A histidine on one helix of the target lies at the centre of this site, with aliphatic side chains, aspartates and arginines around it. The target is the beta subunit of DNA-directed RNA polymerase from Nocardia amamiensis, possibly a single domain of it, and the binder is a 119-residue nanobody. Structures and changes in binding alike are computed here, not measured.

Target sequence: MDGETRRIALRAGAVAAVTVPERLGEIVHADISRQYLLGPVIAHGSCRWTILARPDDTGALAADSDIFTVLLRAAATIVPNGGEVVLPSPGDERSGYRRWVVALRDTFRPHISTVVHSIITCSRRSGS

Starting nanobody: QVQLAETGGGLVQPGGARTLSCAASESMKGVLFEGWYRQAPGKPRELVAEILLYDFPFYGDSLKGRFTISRDNAANTVNLQMNNLAPEDTALYYCNALILEDGKGEDYWGQGTQVTVSS

In silico complex, binder last:
């Protein structure tokens, strides 16, 4: 990996993650918040959000080609198992480049199926 | 073209139960959602329940706990079990499938089945 100091990262696995465009992320955030299922969310300087989630036990959603295709049309992706999720560092927080939209508070995270369902329903409504 | 057929509607007494079933006219590929919506007179159509990718059920906000959606793989049907029915549940219930075709999501709808809960 590069020699960049101050990077804080985890590997997706026991922590699932979905990346989305910021505007879609705002809509999905509101949808999940209405359901009282909101968990940690990261905003990146690239105008993308990462939503942290609990993985499904079988990996069926992450492996499904139709789910991949429909998410890709929304410019969203599930971070593959073993993939890197970069977290806000203290330096990132000060500069505003990467920040928590919803901070890590406890171990709660919505199931990845909830996040995927919200992305598809929110994208379907805006695309119709 | 896929056609969806609903069965199980009818008249029911308050507090009663009913199971709706939805069958497709042919095998479906690329199913993202399959489930049930309802529409009462003068109201917009609303989600009752749906299953993402055959396994992950989701319910309309006020309907959790009374209604249960499931797939019957042997019968190849999507079933809605409705319990403790009340007059406000009176509506035309529609089967829906969202299918990915050529990279696009396409909705398919049944004709609907009426459920009437007498007061």
């Amino acid at each position: 990996m590069d020699g960049e100091t101050r990077r804080i990262a985890l590997r997706a696995g026991a922590v699932a993650a979905v990346t989305v465009p910021e505007r879609l992320g705002e809509i999905v955030h509101a949808d999940i918040s209405r359901q009282y299922l909101l968990g940690p969310v990261i905003a990146h300087g690239s105008c993308r959000w990462t939503i942290l989630a609990r993985p499904d036990d079988t990996g069926a959603l992450a492996a499904d080609s139709d789910i991949f295709t429909v998410l890709l049309r929304a410019a969203a992706t599930i971070v593959p198992n073993g993939g890197e999720v970069v977290l806000p560092s203290p330096g990132d927080e000060r500069s505003g480049y990467r920040r928590w939209v919803v901070a890590l508070r406890d171990t709660f995270r919505p199931h990845i199926s909830t996040v995927v369902h919200s992305i598809i329903t929110c994208s379907r409504r805006s695309g119709s | 073209q896929v056609q969806l057929a609903e069965t199980g509607g009818g008249l029911v007494q308050p507090g009663g139960a009913r199971t709706l079933s939805c069958a497709a006219s042919e095998s479906m590929k690329g199913v993202l959602f399959e489930g049930w919506y309802r529409q009462a007179p003068g109201k917009p159509r609303e989600l009752v329940a749906e299953i993402l990718l055959y396994d992950f059920p989701f319910y309309g906000d006020s309907l959790k706990g009374r209604f249960t959606i499931s797939r019957d793989n042997a019968a190849n049907t999507v079933n809605l079990q409705m319990n403790n029915l009340a007059p406000e549940d009176t509506a035309l219930y529609y089967c829906n499938a969202l299918i990915l075709e050529d990279g696009k999501g396409e909705d398919y709808w049944g004709q609907g089945t009426q459920v009437t809960v007498s007061s």

Numbering is sequential along each chain rather than by an antibody convention. Each step mutates the best design so far, called the reference, and is compared with it.

The first step, E50->I, replaces a CDR2 glutamate that hydrogen-bonds to the central histidine, target H117. The variant is predicted to engage the target far less tightly than the reference does. No reliable pose emerges. Isoleucine cannot form the hydrogen bond, and probably leaves the histidine without a polar partner.

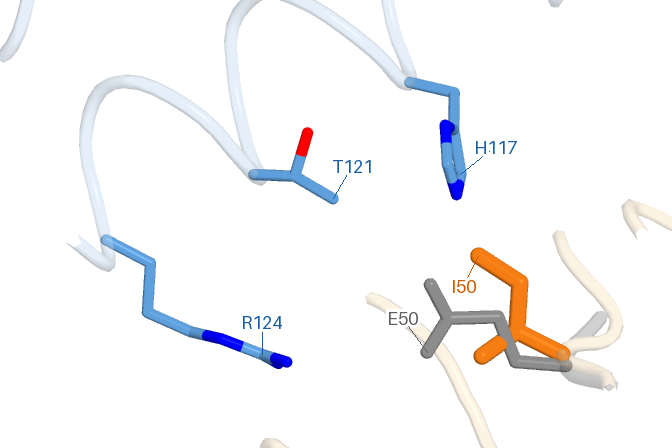
E50->I laid onto the reference pose near target H117, T121 and R124, with the old side chain gray, the new one orange and target residues blue. Dashes in these pictures mark polar contacts in a single prediction; the text follows the consensus of the predictions, so the two can differ.

L100->S + G103->D alters CDR3, where the leucine rests on target D66 and T69 and the glycine backbone hydrogen-bonds to target R73. The expected effect on affinity is strongly detrimental. The variant has no dependable placement. Lost leucine packing or the added charge could be responsible, and this step cannot separate them.

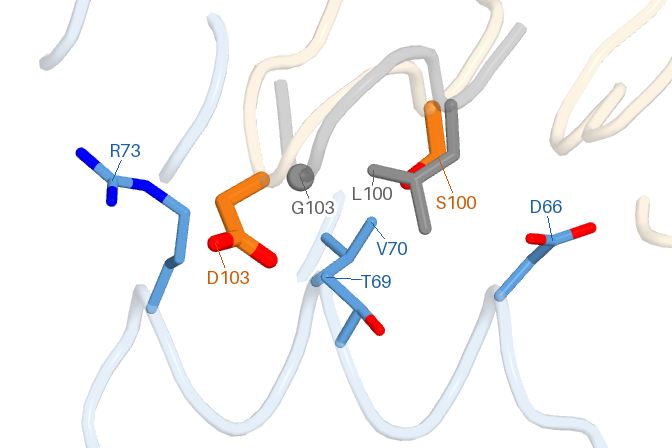
L100->S + G103->D with target D66, T69, V70 and R73.

L98->K changes a CDR3 leucine lying against target R124. Predicted binding drops far below that of the reference. The complex is too uncertain to assign contacts, but a lysine beside an arginine would plausibly be repelled.

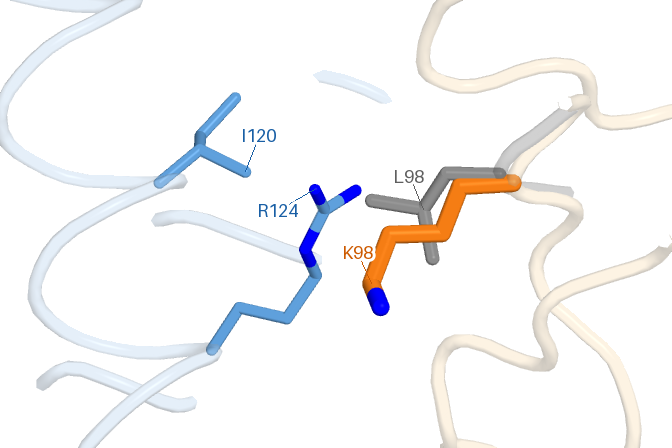
L98->K laid onto the reference pose beside target I120 and R124.

G30->H adds a side chain in CDR1, where glycine only grazes target D66. Computed affinity increases greatly, and the variant becomes the reference. H30 lies against D66 and hydrogen-bonds to it, probably supplying a partner that glycine could not. Elsewhere, binder E50 gains packing against target H117, while binder F33 loses its contact with target T121.

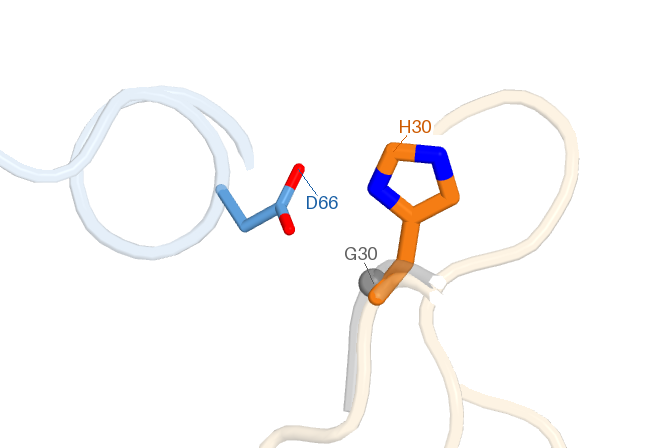
G30->H beside target D66.

G103->Q acts on the CDR3 glycine, which in this reference only brushes target T69 and R73. The mutation renders the modelled binder about as sticky as before, and is not kept. Glutamine settles against T69, apparently adding little at a position with room to spare.

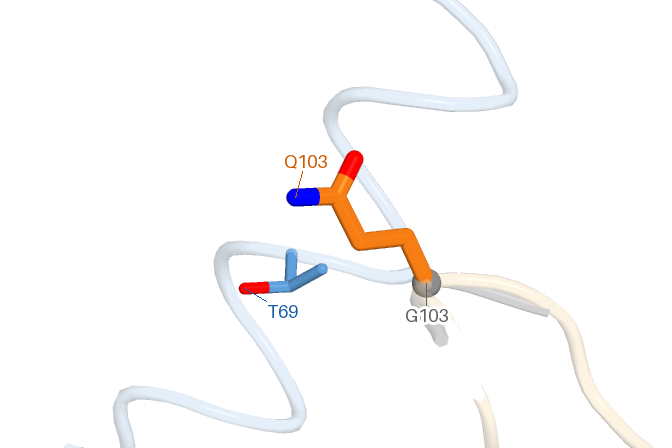
G103->Q beside target T69.

G103->A puts a methyl group at the same lightly touching position. The variant is expected roughly to equal the reference, which stays in place. The alanine backbone hydrogen-bonds to target R73, as glycine did at the start, so this bond does not appear to require glycine.

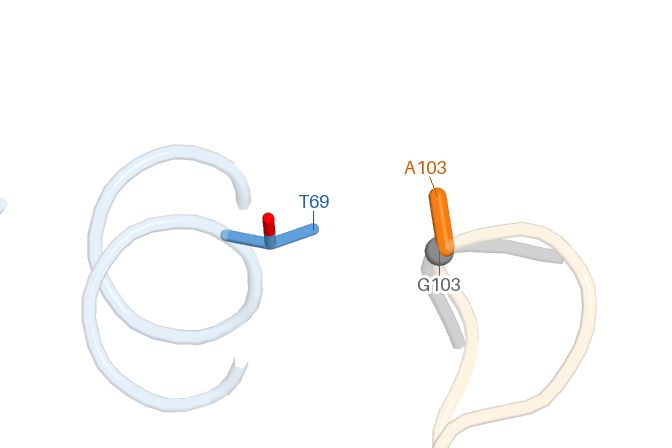
G103->A beside target T69.

F58->Y adds a hydroxyl to the CDR2 ring that covers target S113, T114 and H117. This binder is predicted to hold the target much less tightly than the reference does. Its pose is unresolved. The hydroxyl may crowd a close fit or be buried without a partner.

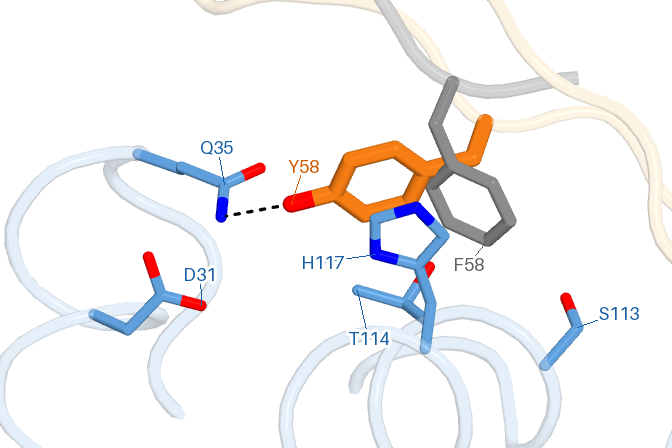
F58->Y among target D31, Q35, S113, T114 and H117.

F58->I exchanges the same ring, on target S113, T114 and H117, for a branched aliphatic group. The computed effect on affinity is severely detrimental. Again no credible pose results. Together with the tyrosine variant, this suggests that the pocket favors a flat, unsubstituted ring, and that hydrophobicity alone is insufficient.

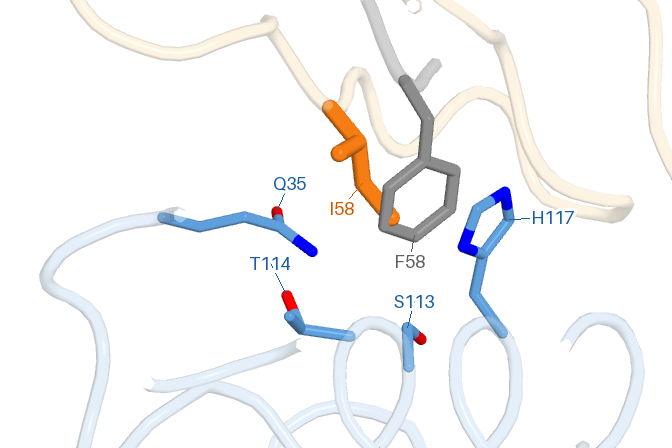
F58->I among target Q35, S113, T114 and H117.

F56->R replaces the CDR2 phenylalanine that sits on target L61 and S113. Modelled binding falls steeply relative to the reference. No trustworthy complex is obtained. A long, charged side chain is probably a poor substitute for a ring against the leucine.

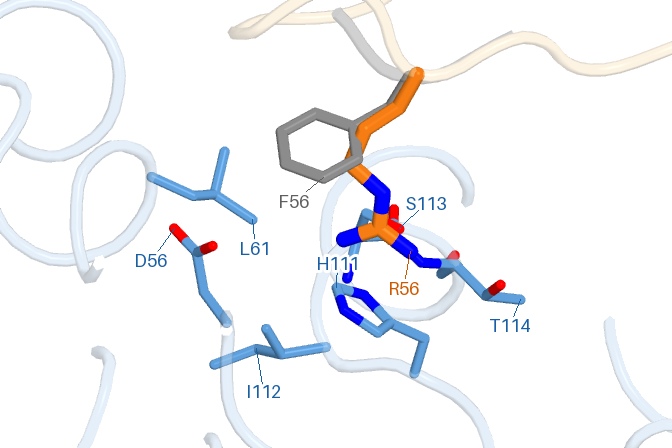
F56->R laid onto the reference pose near target D56, L61, H111 and S113.

L52->Y enlarges a CDR2 residue nestled against target L61, V116 and H117. Predicted affinity decreases sharply. The variant cannot be placed with confidence, and the likely reason is that tyrosine is too bulky and polar for this largely hydrophobic recess.

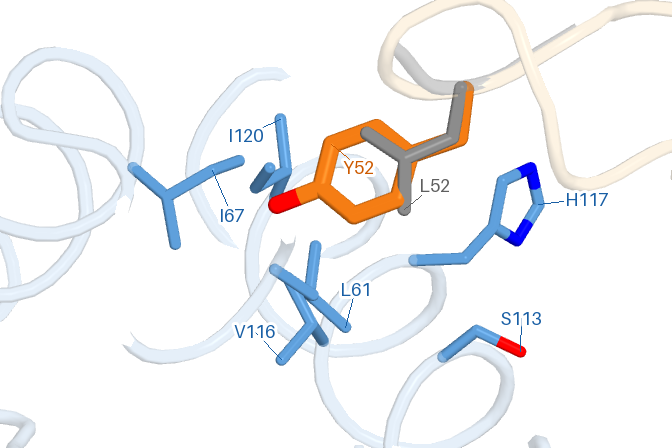
L52->Y laid onto the reference pose among target L61, I67, V116, H117 and I120.

G103->D now appears alone, replacing the glycine that skims target T69 and R73. It renders the binder far less sticky in the prediction. Aspartate nevertheless contacts T69 and makes the backbone hydrogen bond to R73, while binder F56 gains target D57 and binder L52 loses target L61. These contacts do not readily explain so large a loss. Since glutamine and alanine are tolerated, the negative charge is the likely liability, and it may also account for the earlier result with L100->S.

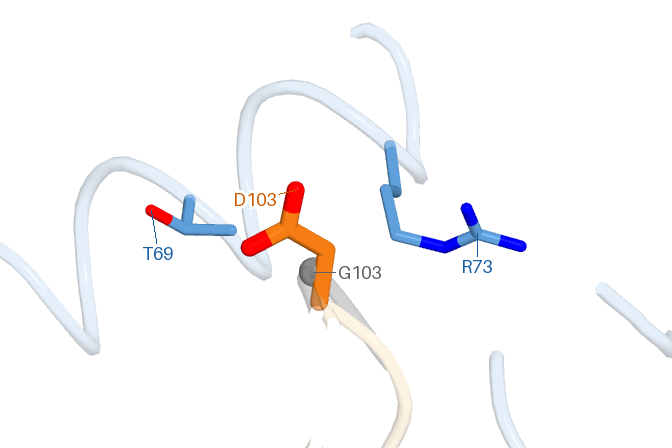
G103->D beside target T69 and R73.

L100->G + D107->N removes the leucine side chain from target D66 and T69 and neutralizes a CDR3 aspartate that has no stable target contact in this reference. The variant is expected to fall well short of the reference. No convincing pose is found. Lost leucine packing is a plausible cause, but neither mutation is tested alone.

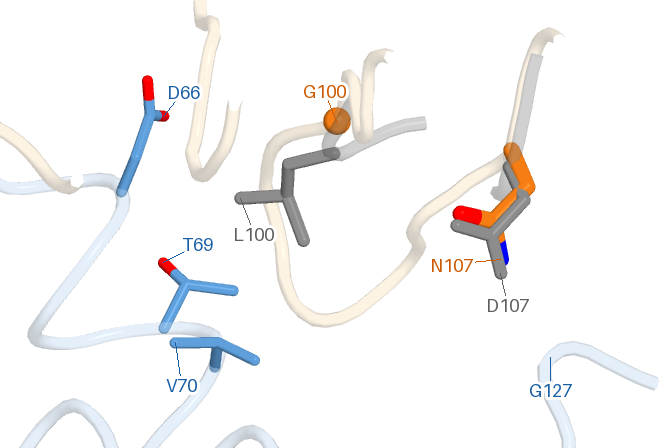
L100->G + D107->N laid onto the reference pose with target D66, T69, V70 and G127.

L98->Y + G103->L enlarges two CDR3 residues: the leucine now only grazes target I120, and the glycine lightly touches target T69 and R73. The binder bearing both is predicted to engage the target more tightly, and becomes the reference. Y98 lies across I120 and R124, while L103 rests on T69 with its backbone hydrogen-bonded to R73. Binder N96 also gains a hydrogen bond to target R124. An uncharged ring plausibly suits the arginine better than lysine does, although the gain belongs to the pair of mutations.

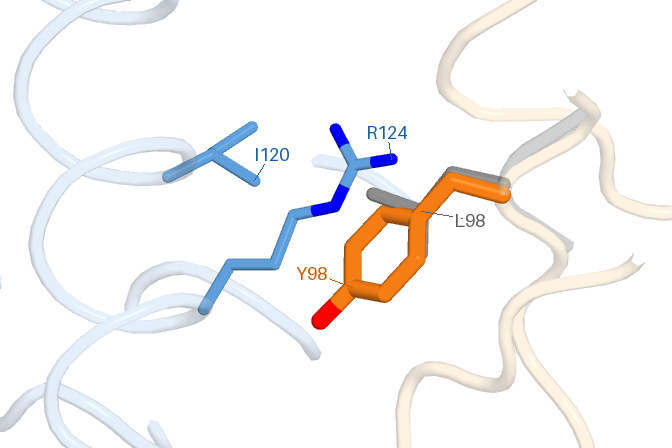
L98->Y beside target I120 and R124.

L53->K introduces a charge in CDR2, where leucine contacts target L61, D64 and I67. The predicted effect on affinity is beneficial, and the mutation is carried forward. K53 runs along target D64 and forms salt bridges with D64 and D66, so charge complementarity probably outweighs the lost hydrophobic contact. The loop's other contacts also shift: binder Y54 gains target A60 and L61, binder L52 trades target H117 for S113, and binder F56 leaves target D56.

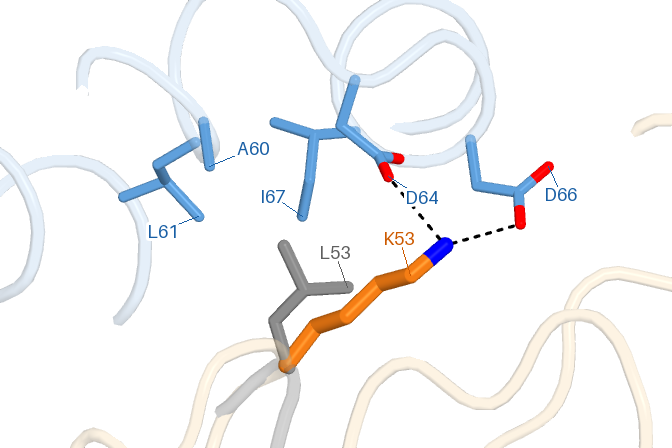
L53->K among target A60, L61, D64, D66 and I67.

Y54->G + F56->H changes two CDR2 rings. The tyrosine covers target A60, L61 and D64 and hydrogen-bonds to D64, and the phenylalanine touches target L61, H111 and S113. Computed binding is essentially flat, and the reference is retained. G54 makes no lasting contact, but H56 keeps L61 and S113, perhaps because it preserves a ring where arginine does not. Binder K53 gains target L61 and I67, and binder Y37 hydrogen-bonds to target R124, which may offset the missing tyrosine.

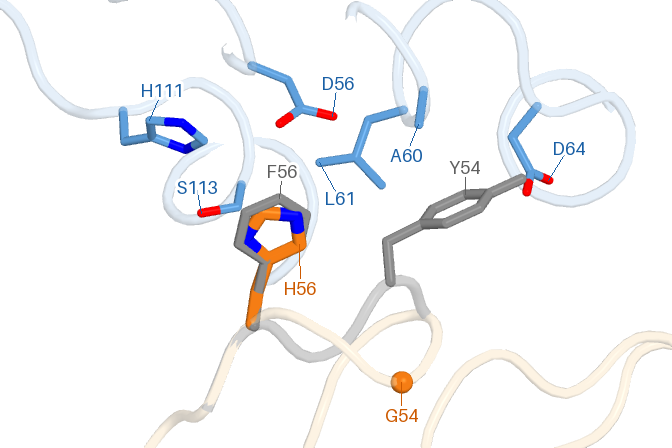
Y54->G + F56->H among target D56, A60, L61, D64, H111 and S113.

The best design overall carries G30->H + L53->K + L98->Y + G103->L. It is predicted to bind far better than the starting nanobody, with a confidently modelled interface.

Final nanobody: QVQLAETGGGLVQPGGARTLSCAASESMKHVLFEGWYRQAPGKPRELVAEILKYDFPFYGDSLKGRFTISRDNAANTVNLQMNNLAPEDTALYYCNAYILEDLKGEDYWGQGTQVTVSS

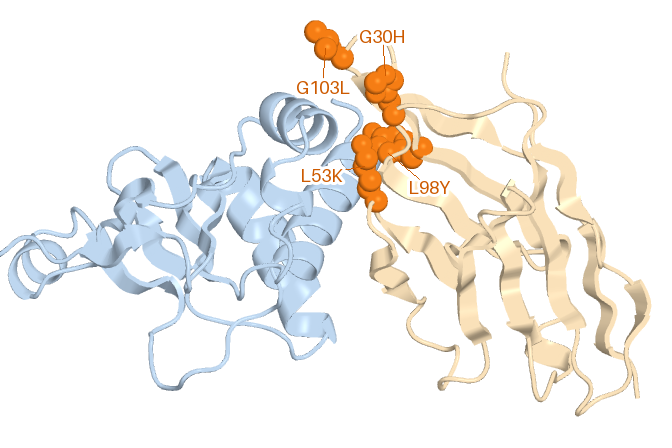
The final complex, with the target pale blue, the binder pale orange and the side chains that differ from the start as orange spheres.

The predictions favor a closely fitted core around target H117 and L61. On the binder, this means glutamate at 50 for the hydrogen bond to H117, leucine at 52, phenylalanine at 58 and a ring at 56. Binder L32 and F33 add packing on target V70 and I120, though neither is varied here. The acidic patch of target D64 and D66 favors a hydrogen-bonding histidine at binder position 30 and a lysine at 53. In CDR3, the predictions favor tyrosine at 98 against target I120 and R124 together with leucine at 103, and leucine at 100 is best retained, although it is never changed alone. Position 103 accepts several neutral residues, and Y54 appears dispensable when accompanied by histidine at 56. The changes to avoid are a hydrophobic residue at 50, a bulky ring at 52, a hydroxyl or a branched chain at 58, positive charge at 56 or 98, and negative charge at 103.